# Fitting a minibinder to an OsmC family peroxiredoxin

How can one small protein satisfy both the backbone hydrogen-bonding groups of an exposed strand and the side chains of a neighboring helix, which range from small and nonpolar to charged? This site on an OsmC family peroxiredoxin from an unclassified Variovorax poses that problem to a 92-residue minibinder.

Target sequence: MLSCALAACTTMTLCHHADSKGWAVTRIRTAVDHRKDKSRSPADVFTRSIAVDGALDDAQRAQLAEVAEQCPVHRTLARGTGFDGVTLEPDERIGASEATS

Starting binder sequence: SNPSSDDERVEIEINLKTRTAAFSASSSSSLSEIIKAIAEVVKPFLKYVAKNKGKKPEEADKLEEKLKEIAKKGKADDAAKLLEAFLNFMQN

A model of the two together, with the target as the first chain:
Amino acid sequence: MLSCALAACTTMTLCHHADSKGWAVTRIRTAVDHRKDKSRSPADVFTRSIAVDGALDDAQRAQLAEVAEQCPVHRTLARGTGFDGVTLEPDERIGASEATS
Amino acid sequence: SNPSSDDERVEIEINLKTRTAAFSASSSSSLSEIIKAIAEVVKPFLKYVAKNKGKKPEEADKLEEKLKEIAKKGKADDAAKLLEAFLNFMQN
């Protein structure tokens, strides 16, 4: 799930950036690998491999690599998140029975 | 590949000439989780793209409704359809 969100976020961010700059991009492929590396903290490691087809020079391609790191999902994963807690709702059988009569 | 626990790979490909998309995953995530994740990513871009393309806010609202319908279905090709809907919105 996180790898899917990261792959989609990265692809769309690159696509939008190239379109907004008028760059002639014809194809974008984003591959996201997720692995656990117990020698690290945090142990979850995401690796992205990006291929962009189009008439782009090296500077344009370098800018796309920078832009990929600016996608919202990347930033969220890099910062971490907060949690407000968990609510466990009552069992429907208990709540649905005639408990007081 | 090297199958250790929790390793996964996801690939997305978009073709801007044909306005098509392809999606593949080697993860154990359910199809509905995958489609939901993609829909969550597409929604934040809609208003941003509308401003950059000079589109009316109603066009972004219509696309958001379409994405919600696609995400409810949860079919195998719905992930590609979400990406294709974004491509069409951006290019028009």

All structures and outcomes here are computed rather than measured, so every effect on binding is a prediction. Mutations always refer to the binder, and each trial modifies the running best, which is initially the starting design.

## Trial 1

Problem: Can p.Lys72Ala be regarded as beneficial for engaging the target?

Solution: No, it is predicted to be inconsequential. Position 72 lies in the binder's second helix, where neither lysine nor alanine makes steady contact with the target. The starting design remains the running best.

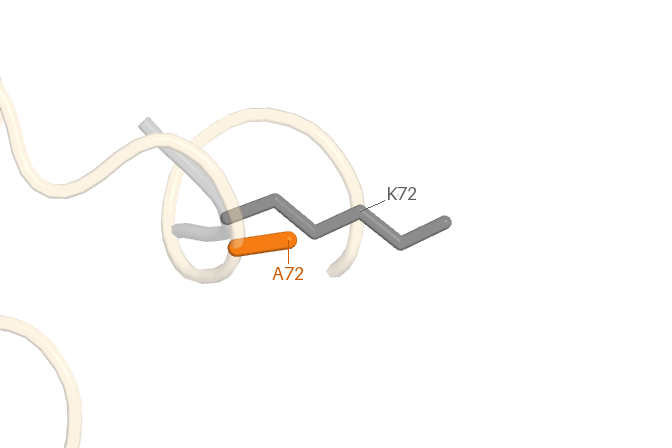
The p.Lys72Ala site, with the old side chain gray and the new one orange; target residues, blue in close-ups, are too distant to appear here. In every panel, a dashed line is a polar contact in that particular model; some don't hold up in repeat predictions, and the text doesn't count them.

## Trial 2

Problem: Would the p.Leu16Ile variant be a stronger or a weaker candidate for binding?

Solution: Neither; it seems equivalent in the model. Binder Leu16, in the loop after the first strand, rests against target Val25, Thr26 and Arg27. Isoleucine trades Arg27 for target Cys15 and keeps the backbone hydrogen bond to Thr26, suggesting that either hydrophobic shape serves. The mutation is not kept.

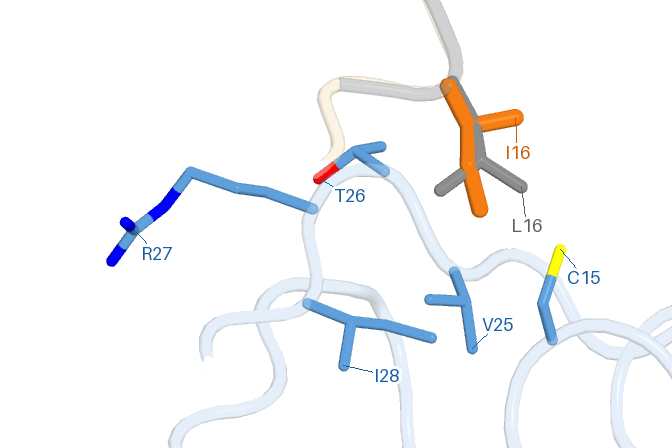
The p.Leu16Ile site with target Cys15 and Val25 to Ile28.

## Trial 3

Problem: What does p.Phe23Trp/p.Ile38Leu/p.Phe45Leu/p.Asn52Phe do to the interaction?

Solution: It loosens the predicted interaction and is discarded. In the binder's second strand, Trp23 loses phenylalanine's contact with target Cys4. In its first helix, Leu38 only grazes target Ala8, and Leu45 keeps target Met12 but loses Thr13. Binder Phe52 lies against target His16 and Ser20 but cannot replace asparagine's hydrogen bond to His16. Any of these losses could contribute.

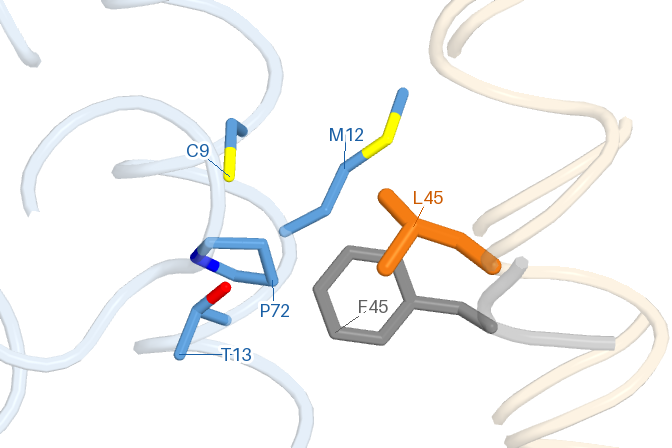
The p.Phe45Leu site with target Cys9, Met12, Thr13 and Pro72.

## Trial 4

Problem: Is p.Asp7Asn/p.Leu16Gly/p.Ile34Val/p.Phe45Ile an upgrade over the running best?

Solution: No, it is a large predicted downgrade and is dropped. Binder Gly16 keeps the backbone bond to target Thr26 but has no side chain to pack, and binder Ile45 loses target Thr13. Binder positions 7 and 34 keep their neighbors. Lost packing and a floppier loop are plausible causes, though neither is isolated.

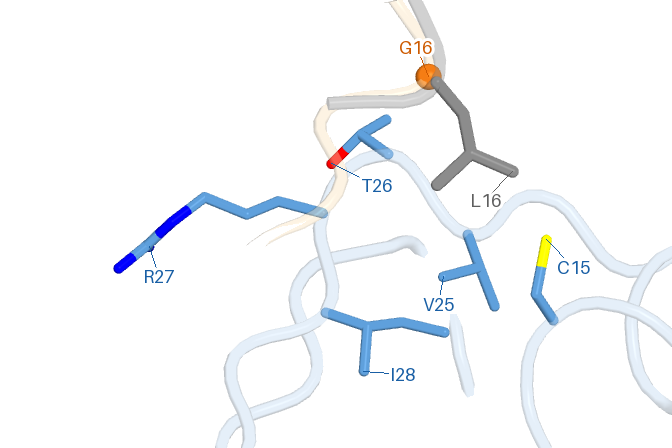
The p.Leu16Gly site with target Cys15 and Val25 to Ile28.

## Trial 5

Problem: Suppose p.Val10Ile/p.Leu16Met/p.Val49Thr/p.Lys53Arg were present. Would this become a poorer binder?

Solution: No, it is predicted to be about as good as before. Binder Ile10 still covers target Ser3, Cys4 and Ala7, Met16 exchanges target Arg27 for Cys15, and Arg53 preserves the salt bridge to target Asp19. Target His16 loses most of its contact with binder position 49 and its hydrogen bond to binder Asn52, without evident net cost. The running best stands.

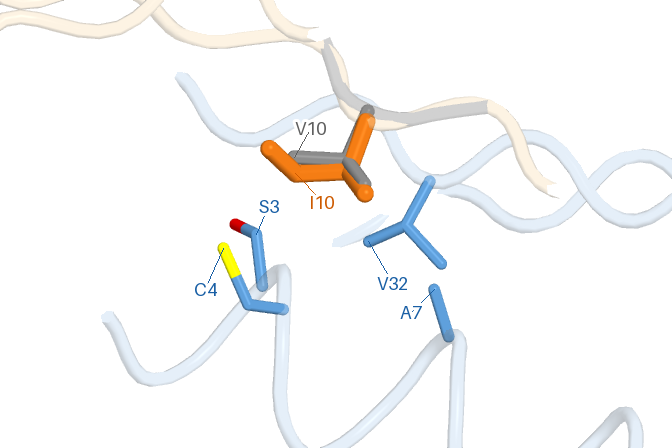
The p.Val10Ile site with target Ser3, Cys4, Ala7 and Val32.

## Trial 6

Problem: Can p.Ala37Asn be regarded as beneficial for engagement?

Solution: No, its computed effect is negligible. In the binder's first helix, alanine only brushes target Met1 and Ala5, while the longer asparagine settles against Met1. Contact with a potentially mobile chain end may be worth little, and Ala37 stays.

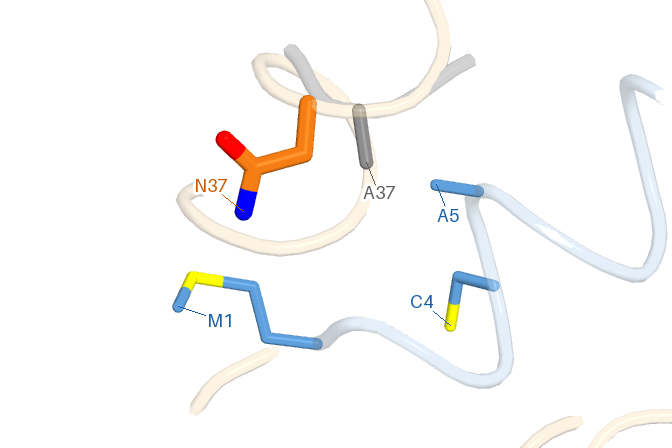
The p.Ala37Asn site with target Met1, Cys4 and Ala5.

## Trial 7

Problem: Would p.Val41Ile make a stronger or a weaker candidate?

Solution: Neither; predicted binding seems equivalent. From the binder's first helix, both side chains meet target Ala5, Ala8, Cys9 and Met12. Valine apparently covers this nonpolar patch already, as the extra carbon finds no new partner. Val41 is retained.

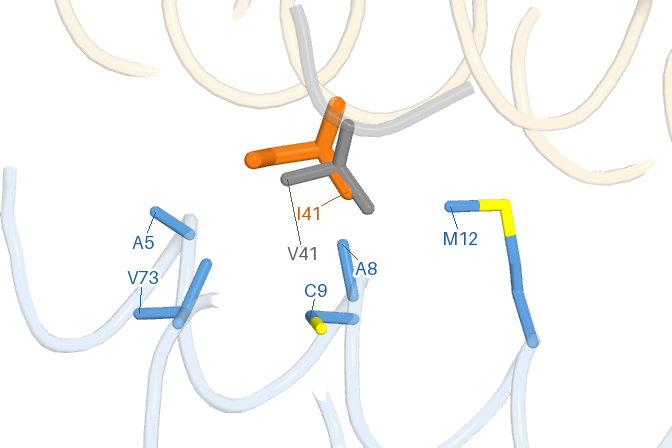
The p.Val41Ile site with target Ala5, Ala8, Cys9, Met12 and Val73.

## Trial 8

Problem: What does p.Ser5Pro/p.Asp7Ser/p.Val42Ala do to the interaction?

Solution: Nothing notable; the modeled interaction holds. In the binder's opening loop, position 5 still lacks a steady partner and position 7 still skims target His34 and Arg35. In the first helix, Ala42 reaches target Met12 as valine does, which may explain why the smaller group is tolerated. None is carried forward.

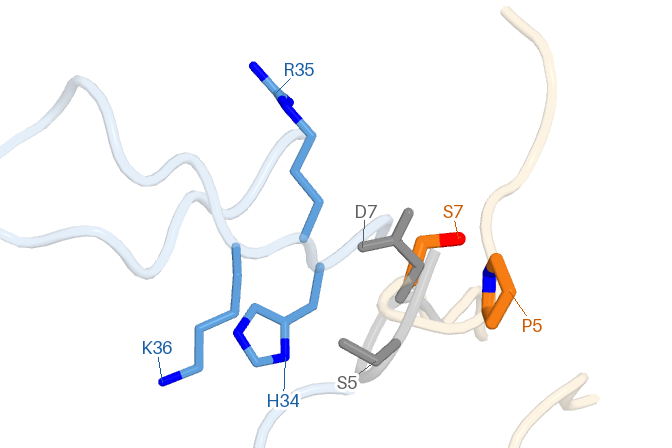
The p.Ser5Pro/p.Asp7Ser sites with target His34, Arg35 and Lys36.

## Trial 9

Problem: Is p.Leu16Arg an upgrade for binding?

Solution: No, it is predicted to be a sideways move. Arginine gives up leucine's packing against target Thr26 and Arg27, but reaches Cys15, forms a salt bridge with Asp19 and hydrogen-bonds to the Val25 backbone. Meanwhile, binder Lys17 and Val49 lose contact with target Thr26 and His16, respectively. These losses, or the cost of stripping water from charges, may offset the gains. Leu16 stays.

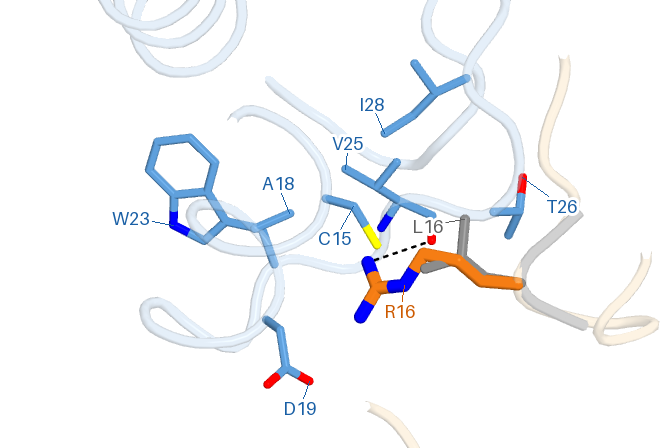
The p.Leu16Arg site with target residues including Cys15, Asp19, Val25 and Thr26.

## Trial 10

Problem: Suppose p.Glu8Thr/p.Ile12Leu/p.Phe45Trp/p.Leu83Tyr were present. Would this become a poorer binder?

Solution: Yes, a far poorer one by prediction, and the set is rejected. Binder Thr8 and Leu12 preserve the first strand's contacts, and position 83 has no steady target partner either way. Binder Trp45 keeps target Met12 but exchanges Thr13 for His16 and Pro72. Binder Val41 loses target Ala8 and Cys9, and binder Asn52 loses its hydrogen bond to His16. The bulky indole may wedge the helices apart, although the other mutations could share responsibility.

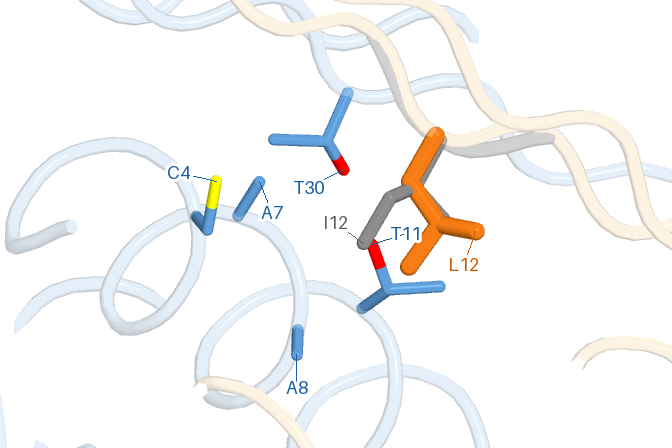
The p.Ile12Leu site with target Cys4, Ala7, Ala8, Thr11 and Thr30.

## Trial 11

Problem: Can p.Asp6Asn/p.Ile12Tyr/p.Leu16Arg/p.Phe45Tyr be regarded as beneficial?

Solution: No, it is predicted to be highly detrimental and is discarded. The binder cannot be placed reliably, so no new contacts explain the result. Arg16 is tolerated alone, which casts suspicion on the other mutations. Tyrosine might overfill the space where binder Ile12 meets target Ala7, Ala8 and Thr11, but this is conjecture.

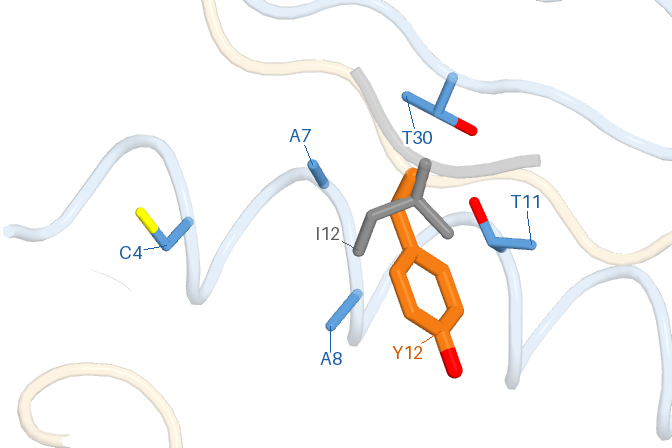
The p.Ile12Tyr site with target Cys4, Ala7, Ala8, Thr11 and Thr30.

## Trial 12

Problem: Would the p.Glu33Ile variant be a stronger or a weaker candidate?

Solution: Neither; it appears equivalent in computed binding. Glu33, in the binder's first helix, has only a glancing contact with target Met1, and isoleucine finds no lasting partner for its hydrophobic surface. Binder Val49 also slips from target His16. The running best is unchanged.

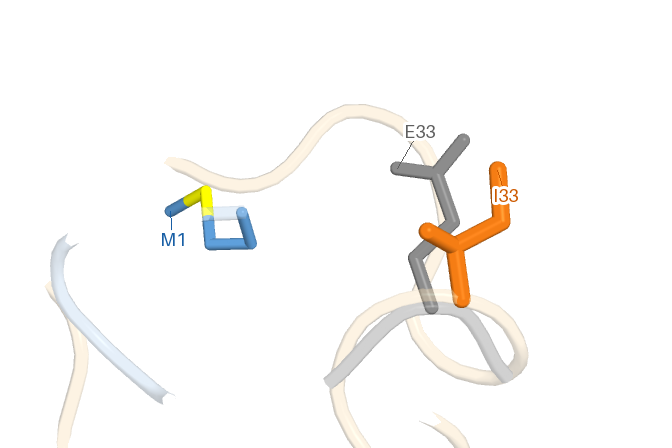
The p.Glu33Ile site with target Met1.

## Trial 13

Problem: What does p.Arg9Leu/p.Leu16Ile/p.Ala37Pro do to the interaction?

Solution: Nothing notable; it is expected to hold. On the binder's first strand, Leu9 still touches target Asp33 but forfeits arginine's salt bridge to it. It also removes a positive charge near target Arg29, so the effects may cancel. Binder Ile16 behaves as before, and Pro37 fits more closely against target Met1 and Ala5. The set is not adopted.

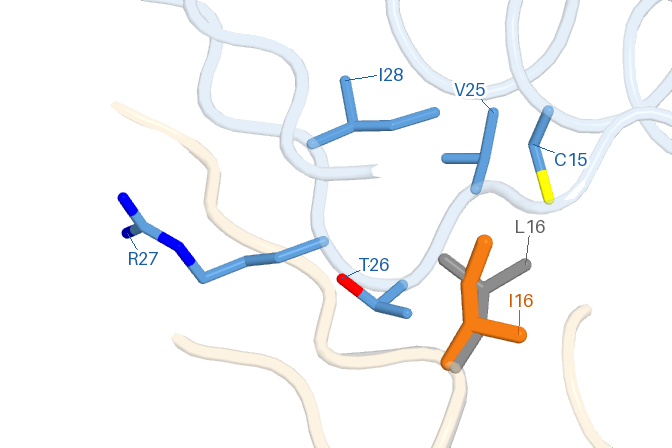
The p.Leu16Ile site with target Cys15 and Val25 to Ile28.

## Trial 14

Problem: Is p.Leu16Ser/p.Tyr48Trp/p.Phe86Leu an upgrade over the running best?

Solution: No, it is a predicted downgrade and is dropped. The binder's small, polar Ser16 holds target Thr26 but loses Val25 and Arg27. Leu86, in the binder's third helix, keeps target Met12 but loses Cys15. Binder Trp48 stays against target His16, while Val41 loses target Ala8 and Cys9. Reduced packing at these positions probably outweighs the contacts gained elsewhere.

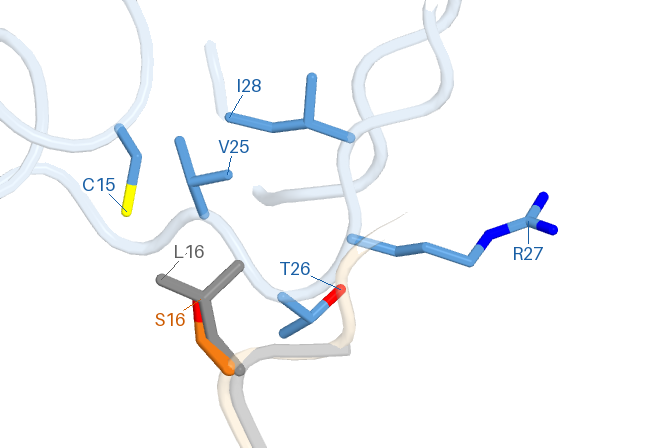
The p.Leu16Ser site with target Cys15 and Val25 to Ile28.

## Trial 15

Problem: Suppose p.Tyr48Met were present. Would this become a poorer binder?

Solution: No, it is predicted to be a better one and becomes the running best. Met48, in the binder's first helix, leans on target His16 as tyrosine does, while binder Val49 and Met90 lose contact with that histidine. The contacts do not explain the gain, though a flexible chain may fit more easily than a rigid ring.

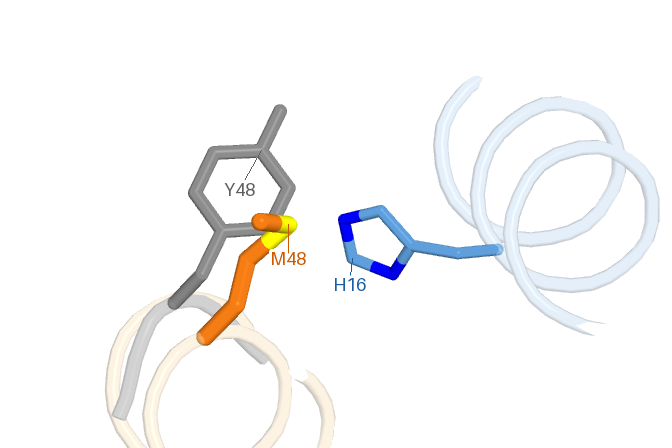
The p.Tyr48Met site with target His16.

## Trial 16

Problem: Can p.Ile12Val/p.Asn52Asp/p.Met90Leu be regarded as beneficial for engagement?

Solution: Yes, it is predicted to be beneficial, and all three join Met48 in the running best. The smaller binder Val12 keeps target Ala7, Thr11 and the backbone bond to Thr30, but loses Ala8. Binder Asp52 stops packing against target His16 yet retains the hydrogen bond, which its charge might strengthen. Leu90, in the binder's third helix, adds target His16 to Cys15 and Asp19. Along the strand, binder Glu11 gains target Ala31, while Ile14 loses side-chain contact with target Ile28. No single mutation can be credited.

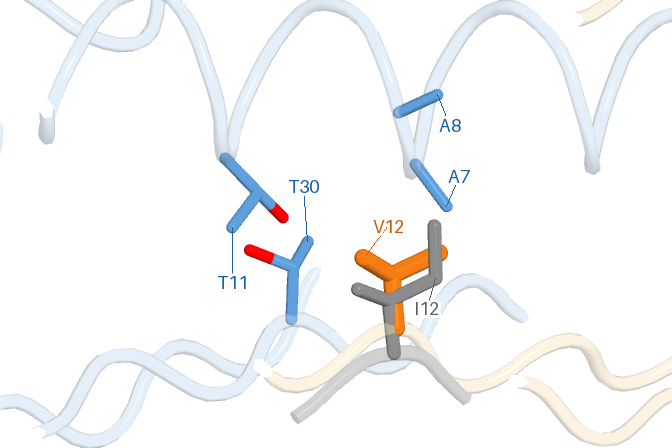
The p.Ile12Val site with target Ala7, Ala8, Thr11 and Thr30.

## Trial 17

Problem: Would p.Pro3Asn/p.Glu33Asp/p.Pro44Met/p.Phe45Met make a stronger or a weaker candidate?

Solution: Stronger, the prediction suggests, and all four are kept. Binder Met44 reaches target Pro72, whereas proline has no steady contact, and replacing proline may also stabilize the first helix. Binder Met45 releases target Cys9 but retains Met12 and Thr13. Binder Asp33 sits more firmly against target Met1, while position 3 stays unengaged.

Elsewhere, binder Met48 moves from target His16 to Pro72, and binder Val12 and Val49 regain target Ala8 and His16, respectively. Binder Ile38 loses target Ala8, and Phe86 loses target Cys15. Covering Pro72 may help, but the gain belongs to the whole set.

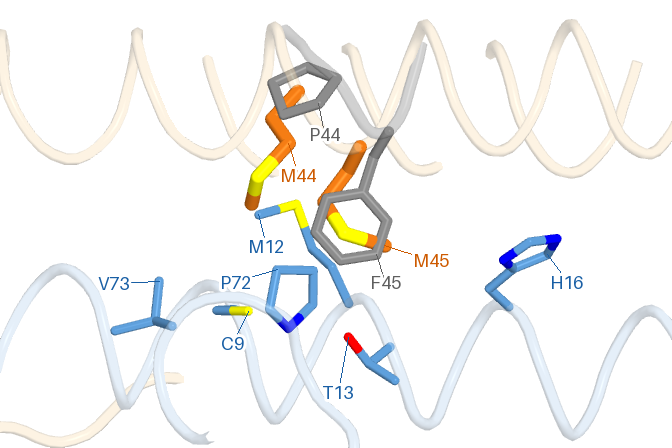
The p.Pro44Met/p.Phe45Met sites with target Cys9, Met12, Thr13, His16, Pro72 and Val73.

## What the predictions favor

The design from trial 17 is the overall best, with a confidently modeled interface and far better predicted binding than the start. It carries p.Pro3Asn/p.Ile12Val/p.Glu33Asp/p.Pro44Met/p.Phe45Met/p.Tyr48Met/p.Asn52Asp/p.Met90Leu.

Final binder sequence: SNNSSDDERVEVEINLKTRTAAFSASSSSSLSDIIKAIAEVVKMMLKMVAKDKGKKPEEADKLEEKLKEIAKKGKADDAAKLLEAFLNFLQN

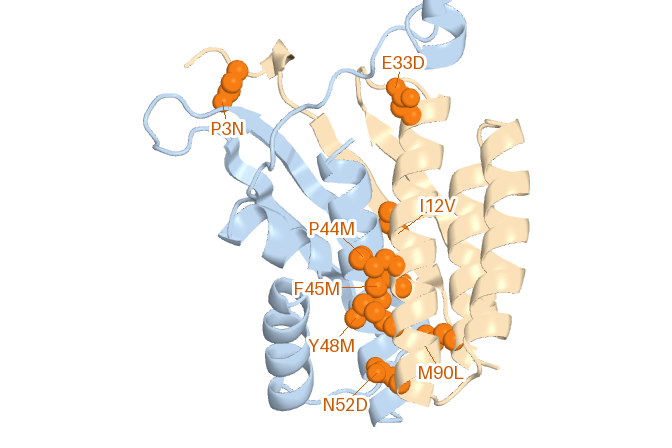
The whole final complex, with the target pale blue, the binder pale orange and side chains that differ from the start as orange spheres.

The predictions favor a binder strand whose positions 8, 10, 12 and 14 pair through the backbone with target His34, Val32, Thr30 and Ile28, with compact hydrophobic side chains at 10, 12 and 14 facing the target helix. Binder position 16 extends the pairing to target Thr26 and suits a side chain large enough to reach Val25.

On the binder's helices, they favor valine or isoleucine at 41, methionine at 45 against target Met12 and Thr13, and methionines at 44 and 48 over target Pro72. Binder Phe86 and Leu90 add nonpolar cover, while a hydrogen-bonding group at 52 and a positive charge at 53 complement target His16 and Asp19. Only Met48 has a predicted benefit shown in isolation.

The choices to avoid are less certain, because each occurs only in combination. The predictions disfavor designs with glycine or serine at binder position 16, tyrosine at 12, or replacements at 45 that give up target Thr13, and designs that pull binder Val41 away from target Ala8 and Cys9.